The target is the factor H binding protein-like C-terminal domain-containing protein of Cardiobacterium hominis: MRDTVKIRSYNGFYSGAYIQKTTKGVSLNMAYGVEPLTADNMPTRGKATYTGVAFNNEEKGTLAYDVDFGKKEGQGKIEGLSQYGTITLQPAKFDQYNEADYVFAEVNGIANGKFGTAQYDARLWGPSAAEISGKVKYPNSEGLAVFQGSRGAISE

The starting design is a 69-residue minibinder: EPRLIELIFEGKDSDPEKEDVINLLKQARNMVEKGKKKETVKLKDGEEVVLKLKDGIVKAKHKEDEEEE

In silico complex, binder last:
Amino acid sequence: MRDTVKIRSYNGFYSGAYIQKTTKGVSLNMAYGVEPLTADNMPTRGKATYTGVAFNNEEKGTLAYDVDFGKKEGQGKIEGLSQYGTITLQPAKFDQYNEADYVFAEVNGIANGKFGTAQYDARLWGPSAAEISGKVKYPNSEGLAVFQGSRGAISE
Amino acid sequence: EPRLIELIFEGKDSDPEKEDVINLLKQARNMVEKGKKKETVKLKDGEEVVLKLKDGIVKAKHKEDEEEE
């Protein structure tokens, strides 16, 4: 009758990603932020790599996501989720918009792996776009993953 | 590297709402950062959840279940 709800999360300072195993046994994958960007903190040039974790119910792997702030473009990969092999996060443009004093930068792109083709989405968070969080979605409920990472140095 | 947080709820037959989950995760992260062992968090509907930090893991339990041991 009564079940245990379990939530596993990997949190950064400004963002996180979690998987909730519901009372009905279904997994819900979420990426979220706690602190948005501000206009005076959004990088406008240079390149950086975000590194962090990507995970599902069974495995924890790694995220590497490269962003070109001048082009507003990102691409990357997820490794270490053996069910899917290397997941390629294809190049995609960030949609950047303002809401009050905050800047939101989000990307929607194509992801490829052993599953074939899926979609990914991600957002940047925190001062100087310090963190990224996002998820990979399949055409069906199988193979969901979430990810969170932190930015390395911005270089030219 | 991001910090691992695990939330475990027992004794209820409904899933926590997204807003409550995110709030609990924010509080749990703060506990880990400050080394706070126990915190009570009020959910959107007024129910209270007790968070306990042990061995680097934060676990959650509804306050009424906490008192039952």
């Amino acid at each position: 009758m009564r079940d245990t709800v379990k939530i596993r999360s990997y949190n950064g300072f400004y963002s996180g990603a979690y998987i909730q195993k519901t009372t009905k046994g279904v997994s819900l994958n979420m990426a979220y932020g706690v602190e948005p960007l501000t206009a005076d903190n959004m990088p406008t040039r240079g390149k950086a790599t975000y590194t962090g974790v990507a995970f599902n119910n069974e495995e924890k792997g790694t995220l590497a996501y490269d962003v070109d702030f001048g082009k507003k473009e990102g691409q990357g990969k997820i490794e270490g989720l053996s069910q899917y092999g290397t997941i390629t996060l294809q190049p995609a443009k960030f949609d950047q918009y303002n809401e009050a004093d905050y800047v939101f930068a989000e990307v929607n792109g194509i992801a490829n792996g052993k599953f074939g083709t899926a979609q990914y989405d991600a957002r940047l968070w925190g001062p100087s776009a310090a963190e990224i969080s996002g998820k990979v979605k399949y055409p069906n409920s199988e193979g969901l993953a979430v990810f969170q990472g932190s930015r390395g140095a911005i270089s030219e | 590297e991001p910090r691992l947080i695990e939330l475990i709820f027992e004794g209820k037959d409904s899933d926590p709402e997204k807003e409550d989950v995110i709030n609990l995760l924010k509080q749990a992260r703060n506990m880990v950062e400050k080394g706070k062992k126990k915190e009570t968090v009020k959910l959107k509907d007024g129910e209270e959840v007790v968070l306990k930090l042990k061995d680097g893991i934060v676990k959650a339990k509804h306050k009424e279940d906490e008192e039952e041991e």

The site lies mainly on the target's β-strands. The binder's first strand pairs with one of them through backbone hydrogen bonds to target Val5, Ile7, Ser9 and Asn11, while its first helix lies over target Tyr18, Met30 and Tyr32. All structures and outcomes here are computed, with no binding measurements behind them.

## Design 1

What does L4F, in the binder's first strand, do to the starting design?

Result: It is predicted to stabilize the complex and becomes the current lead. Like leucine, Phe4 rests against target Arg8 and Tyr10, but its broad ring probably covers them better. Neighboring binder residues Arg3 and Ile5 gain hydrogen bonds to the target.

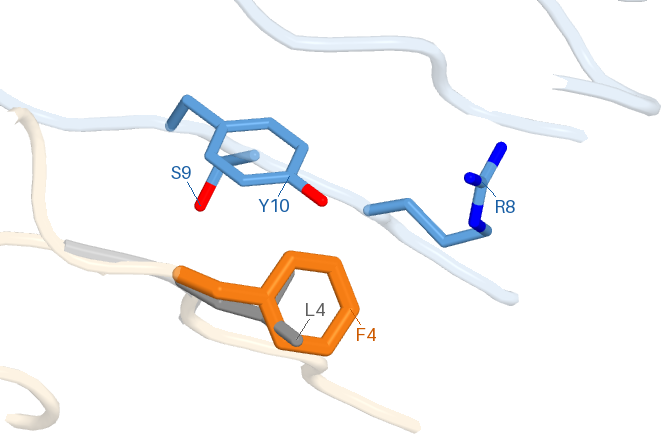
L4F beside target Arg8, Ser9 and Tyr10, with the old side chain gray, the new one orange and target residues blue. The close-ups each come from a single predicted structure, whose polar contacts are dashed; some don't hold up in repeat predictions, and the text doesn't count them.

## Design 2

How does L7I, further along that strand, compare?

Result: Predicted affinity is lower, and Leu7 stays. Isoleucine keeps the backbone pairing with target Ile7 but loses the side-chain contact, perhaps because it branches closer to the backbone.

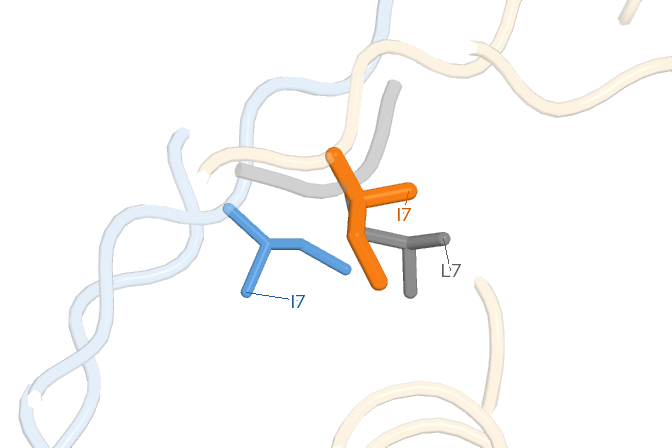
L7I beside target Ile7.

## Design 3

What if L7I is joined by E17S in a loop and R29F in the helix?

Result: The design ranks about level with the current lead, which stays. This time binder Ile7 does meet the side chain of target Ile7, while position 17 remains off the interface. Phe29 gives up arginine's hydrogen bond to target Gly12 and lies against Asn11 and Phe13. Gains and losses may cancel.

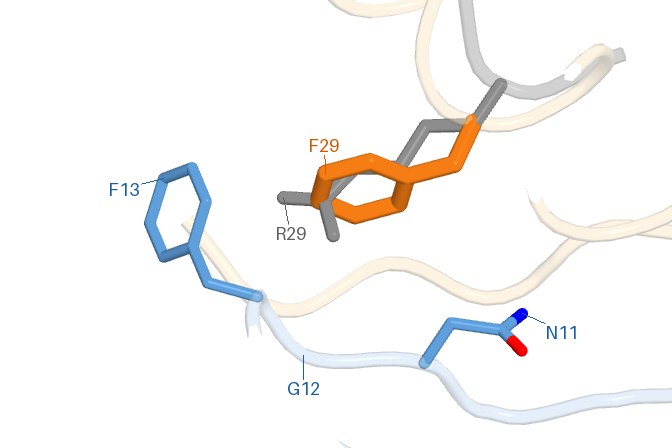
R29F beside target Asn11, Gly12 and Phe13.

## Design 4

How does R29F fare alongside the loop substitution G11P?

Result: This is a better predicted binder, and both substitutions enter the current lead. Pro11 trades glycine's backbone bond with target Asp3 for contact with Val5 and Thr23, and may stiffen the loop. Phe29 covers target Asn11, Gly12 and Phe13. Neither substitution is tested alone, so their shares are unknown.

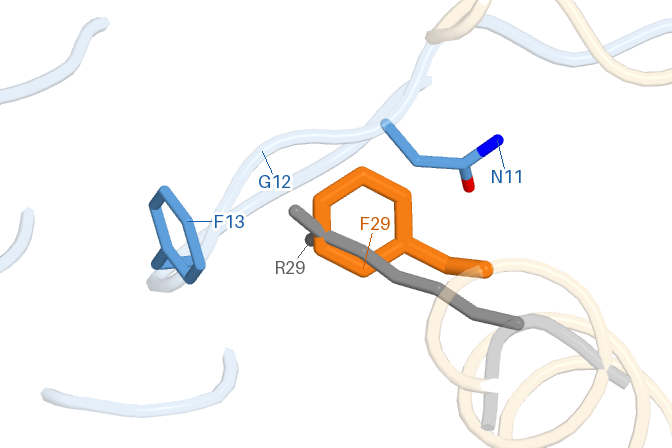
R29F with target Asn11, Gly12 and Phe13.

## Design 5

What follows from V32K in the helix?

Result: Predicted affinity is essentially unchanged, and Val32 stays. Neither side chain makes lasting contact with the target.

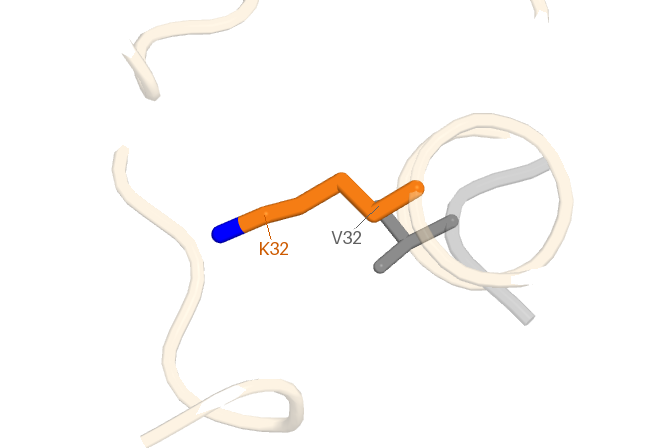
V32K, with no target residue close enough to draw.

## Design 6

What happens with F4E in the strand and P11L and D15T in the following loop?

Result: The design is predicted to bind more weakly and is set aside. In the current lead, Phe4 spans target Arg8, Ser9, Tyr10, Val53, Phe55 and Lys60. Glutamate hydrogen-bonds to Tyr10 but reaches only that residue and Arg8. Thr15 loses aspartate's hydrogen bonds to target Thr23. These losses seem to outweigh Leu11's new backbone bonds to target Arg2 and Asp3.

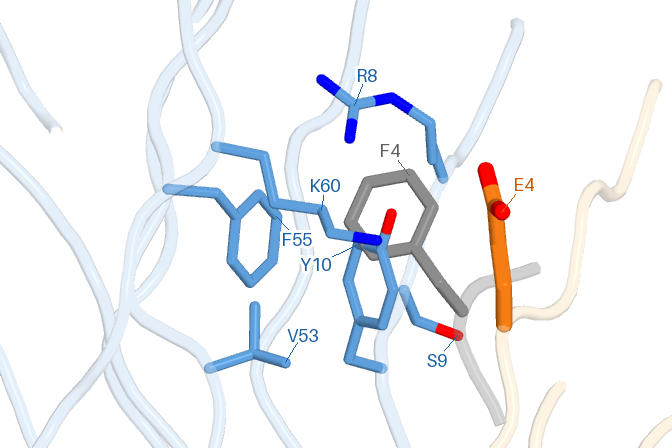
F4E among target Arg8, Ser9, Tyr10, Val53, Phe55 and Lys60.

## Design 7

How does the helix respond to K18I and V21Q?

Result: The pair ranks far lower and is dropped. Ile18 loses lysine's contact with target Met30. Gln21 hydrogen-bonds to target Tyr18 and Gln20, but puts a polar amide where valine nestled against Ile7 and Tyr18. The new bonds may not repay the cost of burying it.

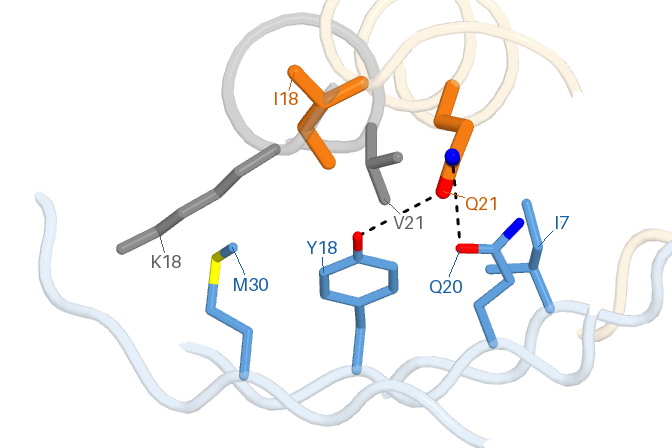
V21Q and K18I near target Ile7, Tyr18, Gln20 and Met30.

## Design 8

What about R3I and L7I in the strand, with K18P in the helix?

Result: This is a poorer predicted binder, so the current lead stays. Ile3 loses arginine's backbone pairing with target Asn11 and its hydrogen bonds to Gln148 and Ser150. Pro18 no longer reaches target Met30, while binder Ile7 keeps leucine's contacts. The frayed strand pairing is one plausible cause.

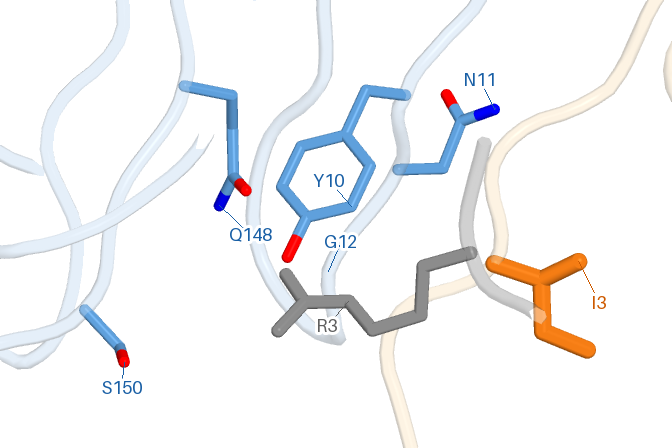
R3I near target Tyr10, Asn11, Gly12, Gln148 and Ser150.

## Design 9

What comes of E1A at the binder's tip, with F4V and L7T in the strand?

Result: Predicted affinity is much lower, and none is kept. The binder slips along the target strand, so Thr7 pairs with target Ser9 instead of Ile7. Ala1 loses glutamate's hold on target Tyr10, the only part of phenylalanine's patch that Val4 retains. Large nonpolar side chains at 4 and 7 may help keep the strands aligned.

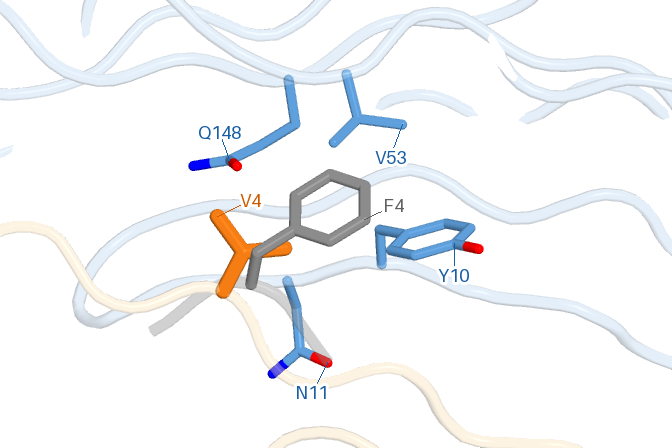
F4V near target Tyr10, Asn11, Val53 and Gln148, with the old binder laid onto the new pose.

## Design 10

Where do P11H in the loop and K18M in the helix take the design?

Result: They are predicted to destabilize the complex greatly and are discarded. His11 forms a backbone bond with target Asp3 but gives up proline's fit against Val5 and Thr23. Met18 still touches target Met30. That casts suspicion on position 11, though the contacts hardly explain so large a drop.

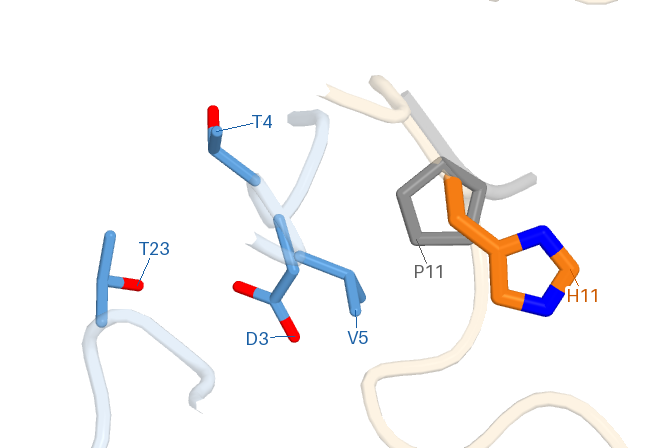
P11H near target Asp3, Thr4, Val5 and Thr23.

## Design 11

What is the effect of E6Y, P11I and F29M, spread across strand, loop and helix?

Result: The design ranks far lower and is not kept. It cannot be placed reliably on the target, so its contacts are unknown. The substitutions remove Glu6, which formed a salt bridge with target Arg8, along with the Pro11 and Phe29 rings. Any of these could matter.

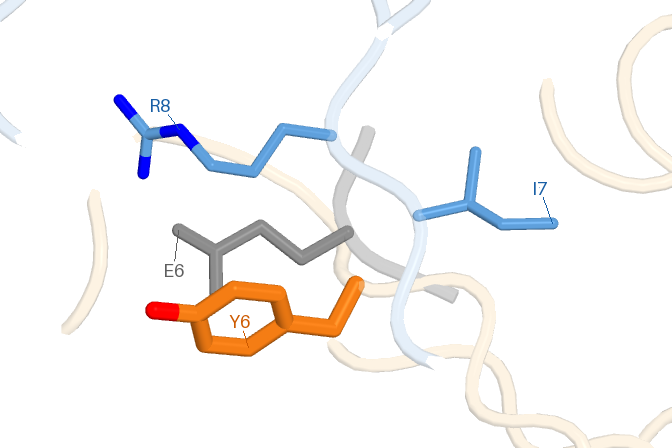
E6Y near target Ile7 and Arg8, with the variant laid onto the earlier design's pose.

## Design 12

How do P2S and R3V, at the start of the strand, work with K18E in the helix?

Result: The design is predicted to bind more tightly and becomes the current lead. Where proline had no regular partner, Ser2 touches target Tyr10 and hydrogen-bonds to Gln148. Val3, a good strand former, sheds arginine's other bonds but keeps the backbone pairing with target Asn11 that Ile3 lost. Glu18 preserves the contact with target Met30. The gain belongs to the three together.

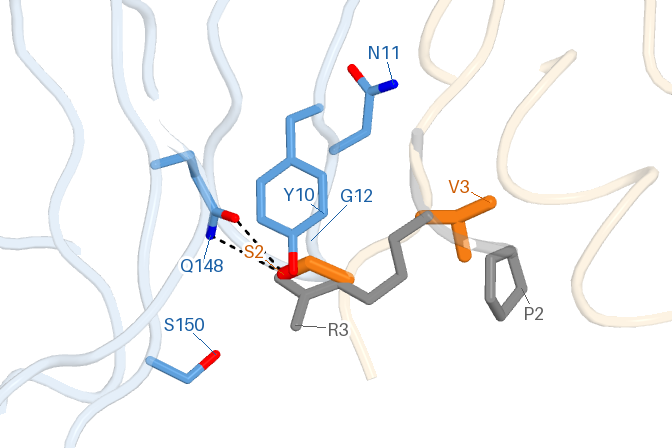
R3V and P2S near target Tyr10, Asn11, Gly12, Gln148 and Ser150.

## Design 13

What do E1H, K12W and D15Y, all in loops, bring?

Result: Predicted affinity is lower, and the current lead stands. His1, like glutamate, only grazes the target, and Trp12 adds a backbone bond to target Asp3. Tyr15 leans on target Val5 and Thr22 but loses aspartate's hydrogen bonds to Thr23. As in design 6, that loss may count.

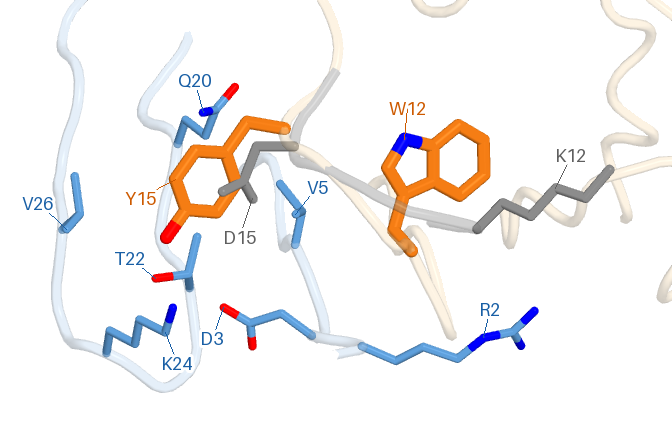
D15Y and K12W near target Arg2, Asp3, Val5, Gln20 and Thr22.

## Design 14

What does L7I do on its own in this background?

Result: It ranks about the same, and Leu7 stays. Isoleucine keeps both backbone and side-chain contact with target Ile7. The contrast with design 2 suggests that its fit depends on the rest of the binder.

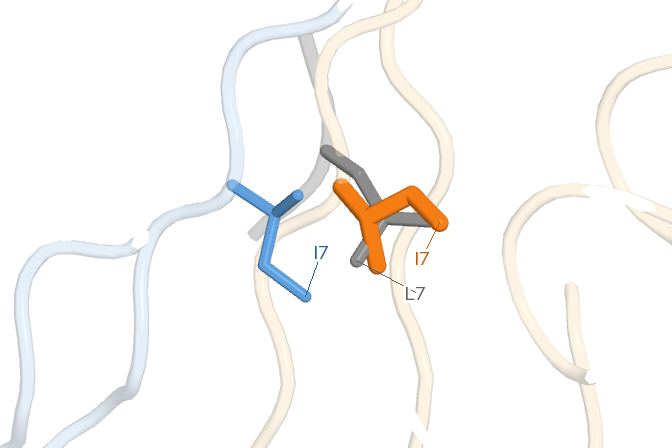
L7I next to target Ile7.

## Design 15

How do V3F and F9W in the strand combine with I22W in the helix?

Result: This is a much poorer predicted binder and is set aside. Phe3 and Trp9 keep their backbone pairing, but Trp22 loses isoleucine's contact with target Tyr32, and binder Ser2 lets go of target Gln148. The bulkier rings may disturb how the strand and helix sit.

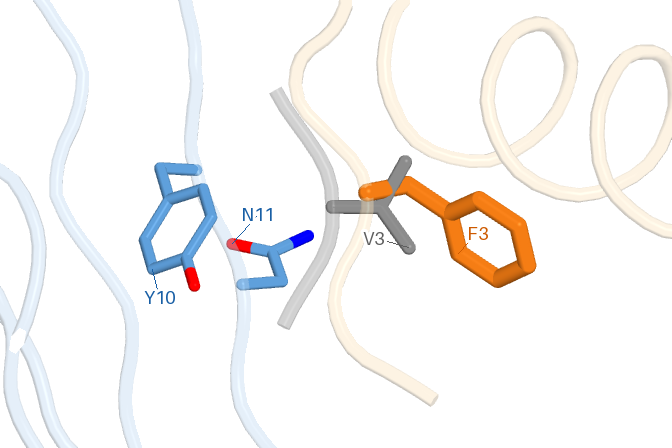
V3F beside target Tyr10 and Asn11.

## Design 16

What happens with K52R in the binder's third strand?

Result: The ranking hardly moves, and Lys52 stays. The swap keeps the positive charge at a position that does not engage the target.

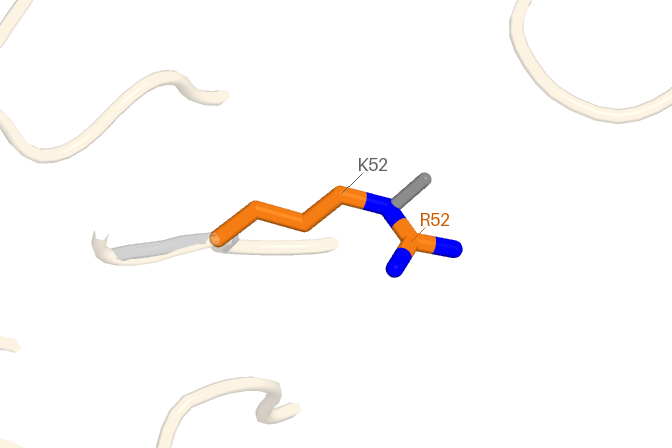
K52R, with no target residue within drawing range.

## Design 17

What about E1Q at the tip and K26I in the helix?

Result: Predicted affinity is about the same, so neither is adopted. Gln1 brushes target Asn11 and Phe13 as glutamate did, and Ile26 meets target Val34 as lysine did.

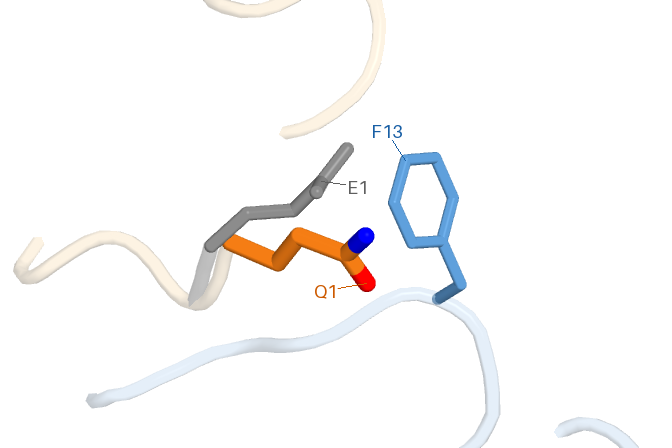
E1Q near target Phe13.

## Design 18

How does the strand region take S2A, F4L and L7E?

Result: The design is predicted to bind far more weakly and is dropped. Ala2 lacks the hydroxyl that bonded to target Gln148, and Leu4 retreats to target Arg8 and Tyr10. Glu7 keeps its backbone pairing but loses side-chain contact with target Ile7, whose nonpolar surface probably suits a charge poorly.

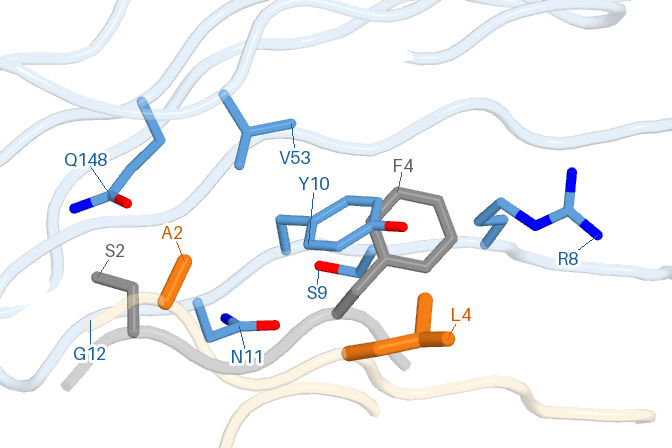
F4L and S2A near target Arg8, Tyr10, Val53 and Gln148.

## Design 19

What does L7R do alone?

Result: It ranks far lower, and Leu7 stays. No dependable binding arrangement emerges. Because this is the only substitution, position 7 is responsible, probably because a long, charged side chain cannot replace leucine against target Ile7.

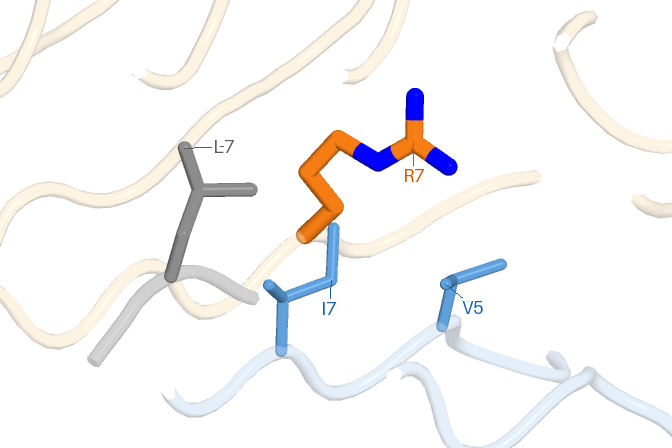
L7R near target Val5 and Ile7, with the variant laid onto the earlier design's pose.

## What this target wants

The best design overall is design 12, which carries P2S, R3V, L4F, G11P, K18E and R29F. It ranks far above the start, and its interface is predicted with confidence.

Its sequence is: ESVFIELIFEPKDSDPEEEDVINLLKQAFNMVEKGKKKETVKLKDGEEVVLKLKDGIVKAKHKEDEEEE

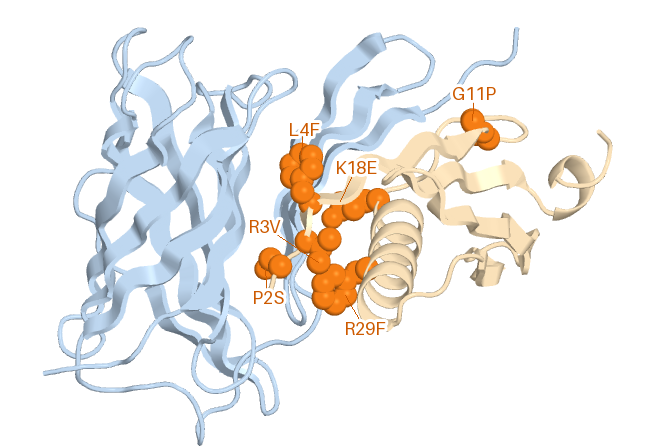
The final complex, with the target pale blue, the binder pale orange and the side chains that differ from the start as orange spheres.

The predictions favor a strand whose positions 3, 5, 7 and 9 pair with target Asn11, Ser9, Ile7 and Val5. The clearest side-chain preferences are phenylalanine at binder position 4, spread over the patch around target Tyr10, and a nonpolar residue at 7, where leucine matches or outranks isoleucine.

Evidence from combined substitutions is less direct. It favors binder Ser2 for its bond to target Gln148, Pro11 against target Val5 and Thr23, and Asp15 for its bonds to Thr23. In the helix, it favors compact nonpolar Val21 and Ile22 against target Tyr18 and Tyr32, and Phe29 beside target Phe13. Binder Glu18 reaches target Met30, though that contact alone does not ensure a high rank.

The predictions argue against a charge at position 7 and a smaller side chain at 4. More tentatively, they disfavor replacing Pro11 or Asp15, a polar residue at 21, and added bulk at 3, 9 and 22 together. The substitutions tried away from the interface, at 32 and 52, make little predicted difference.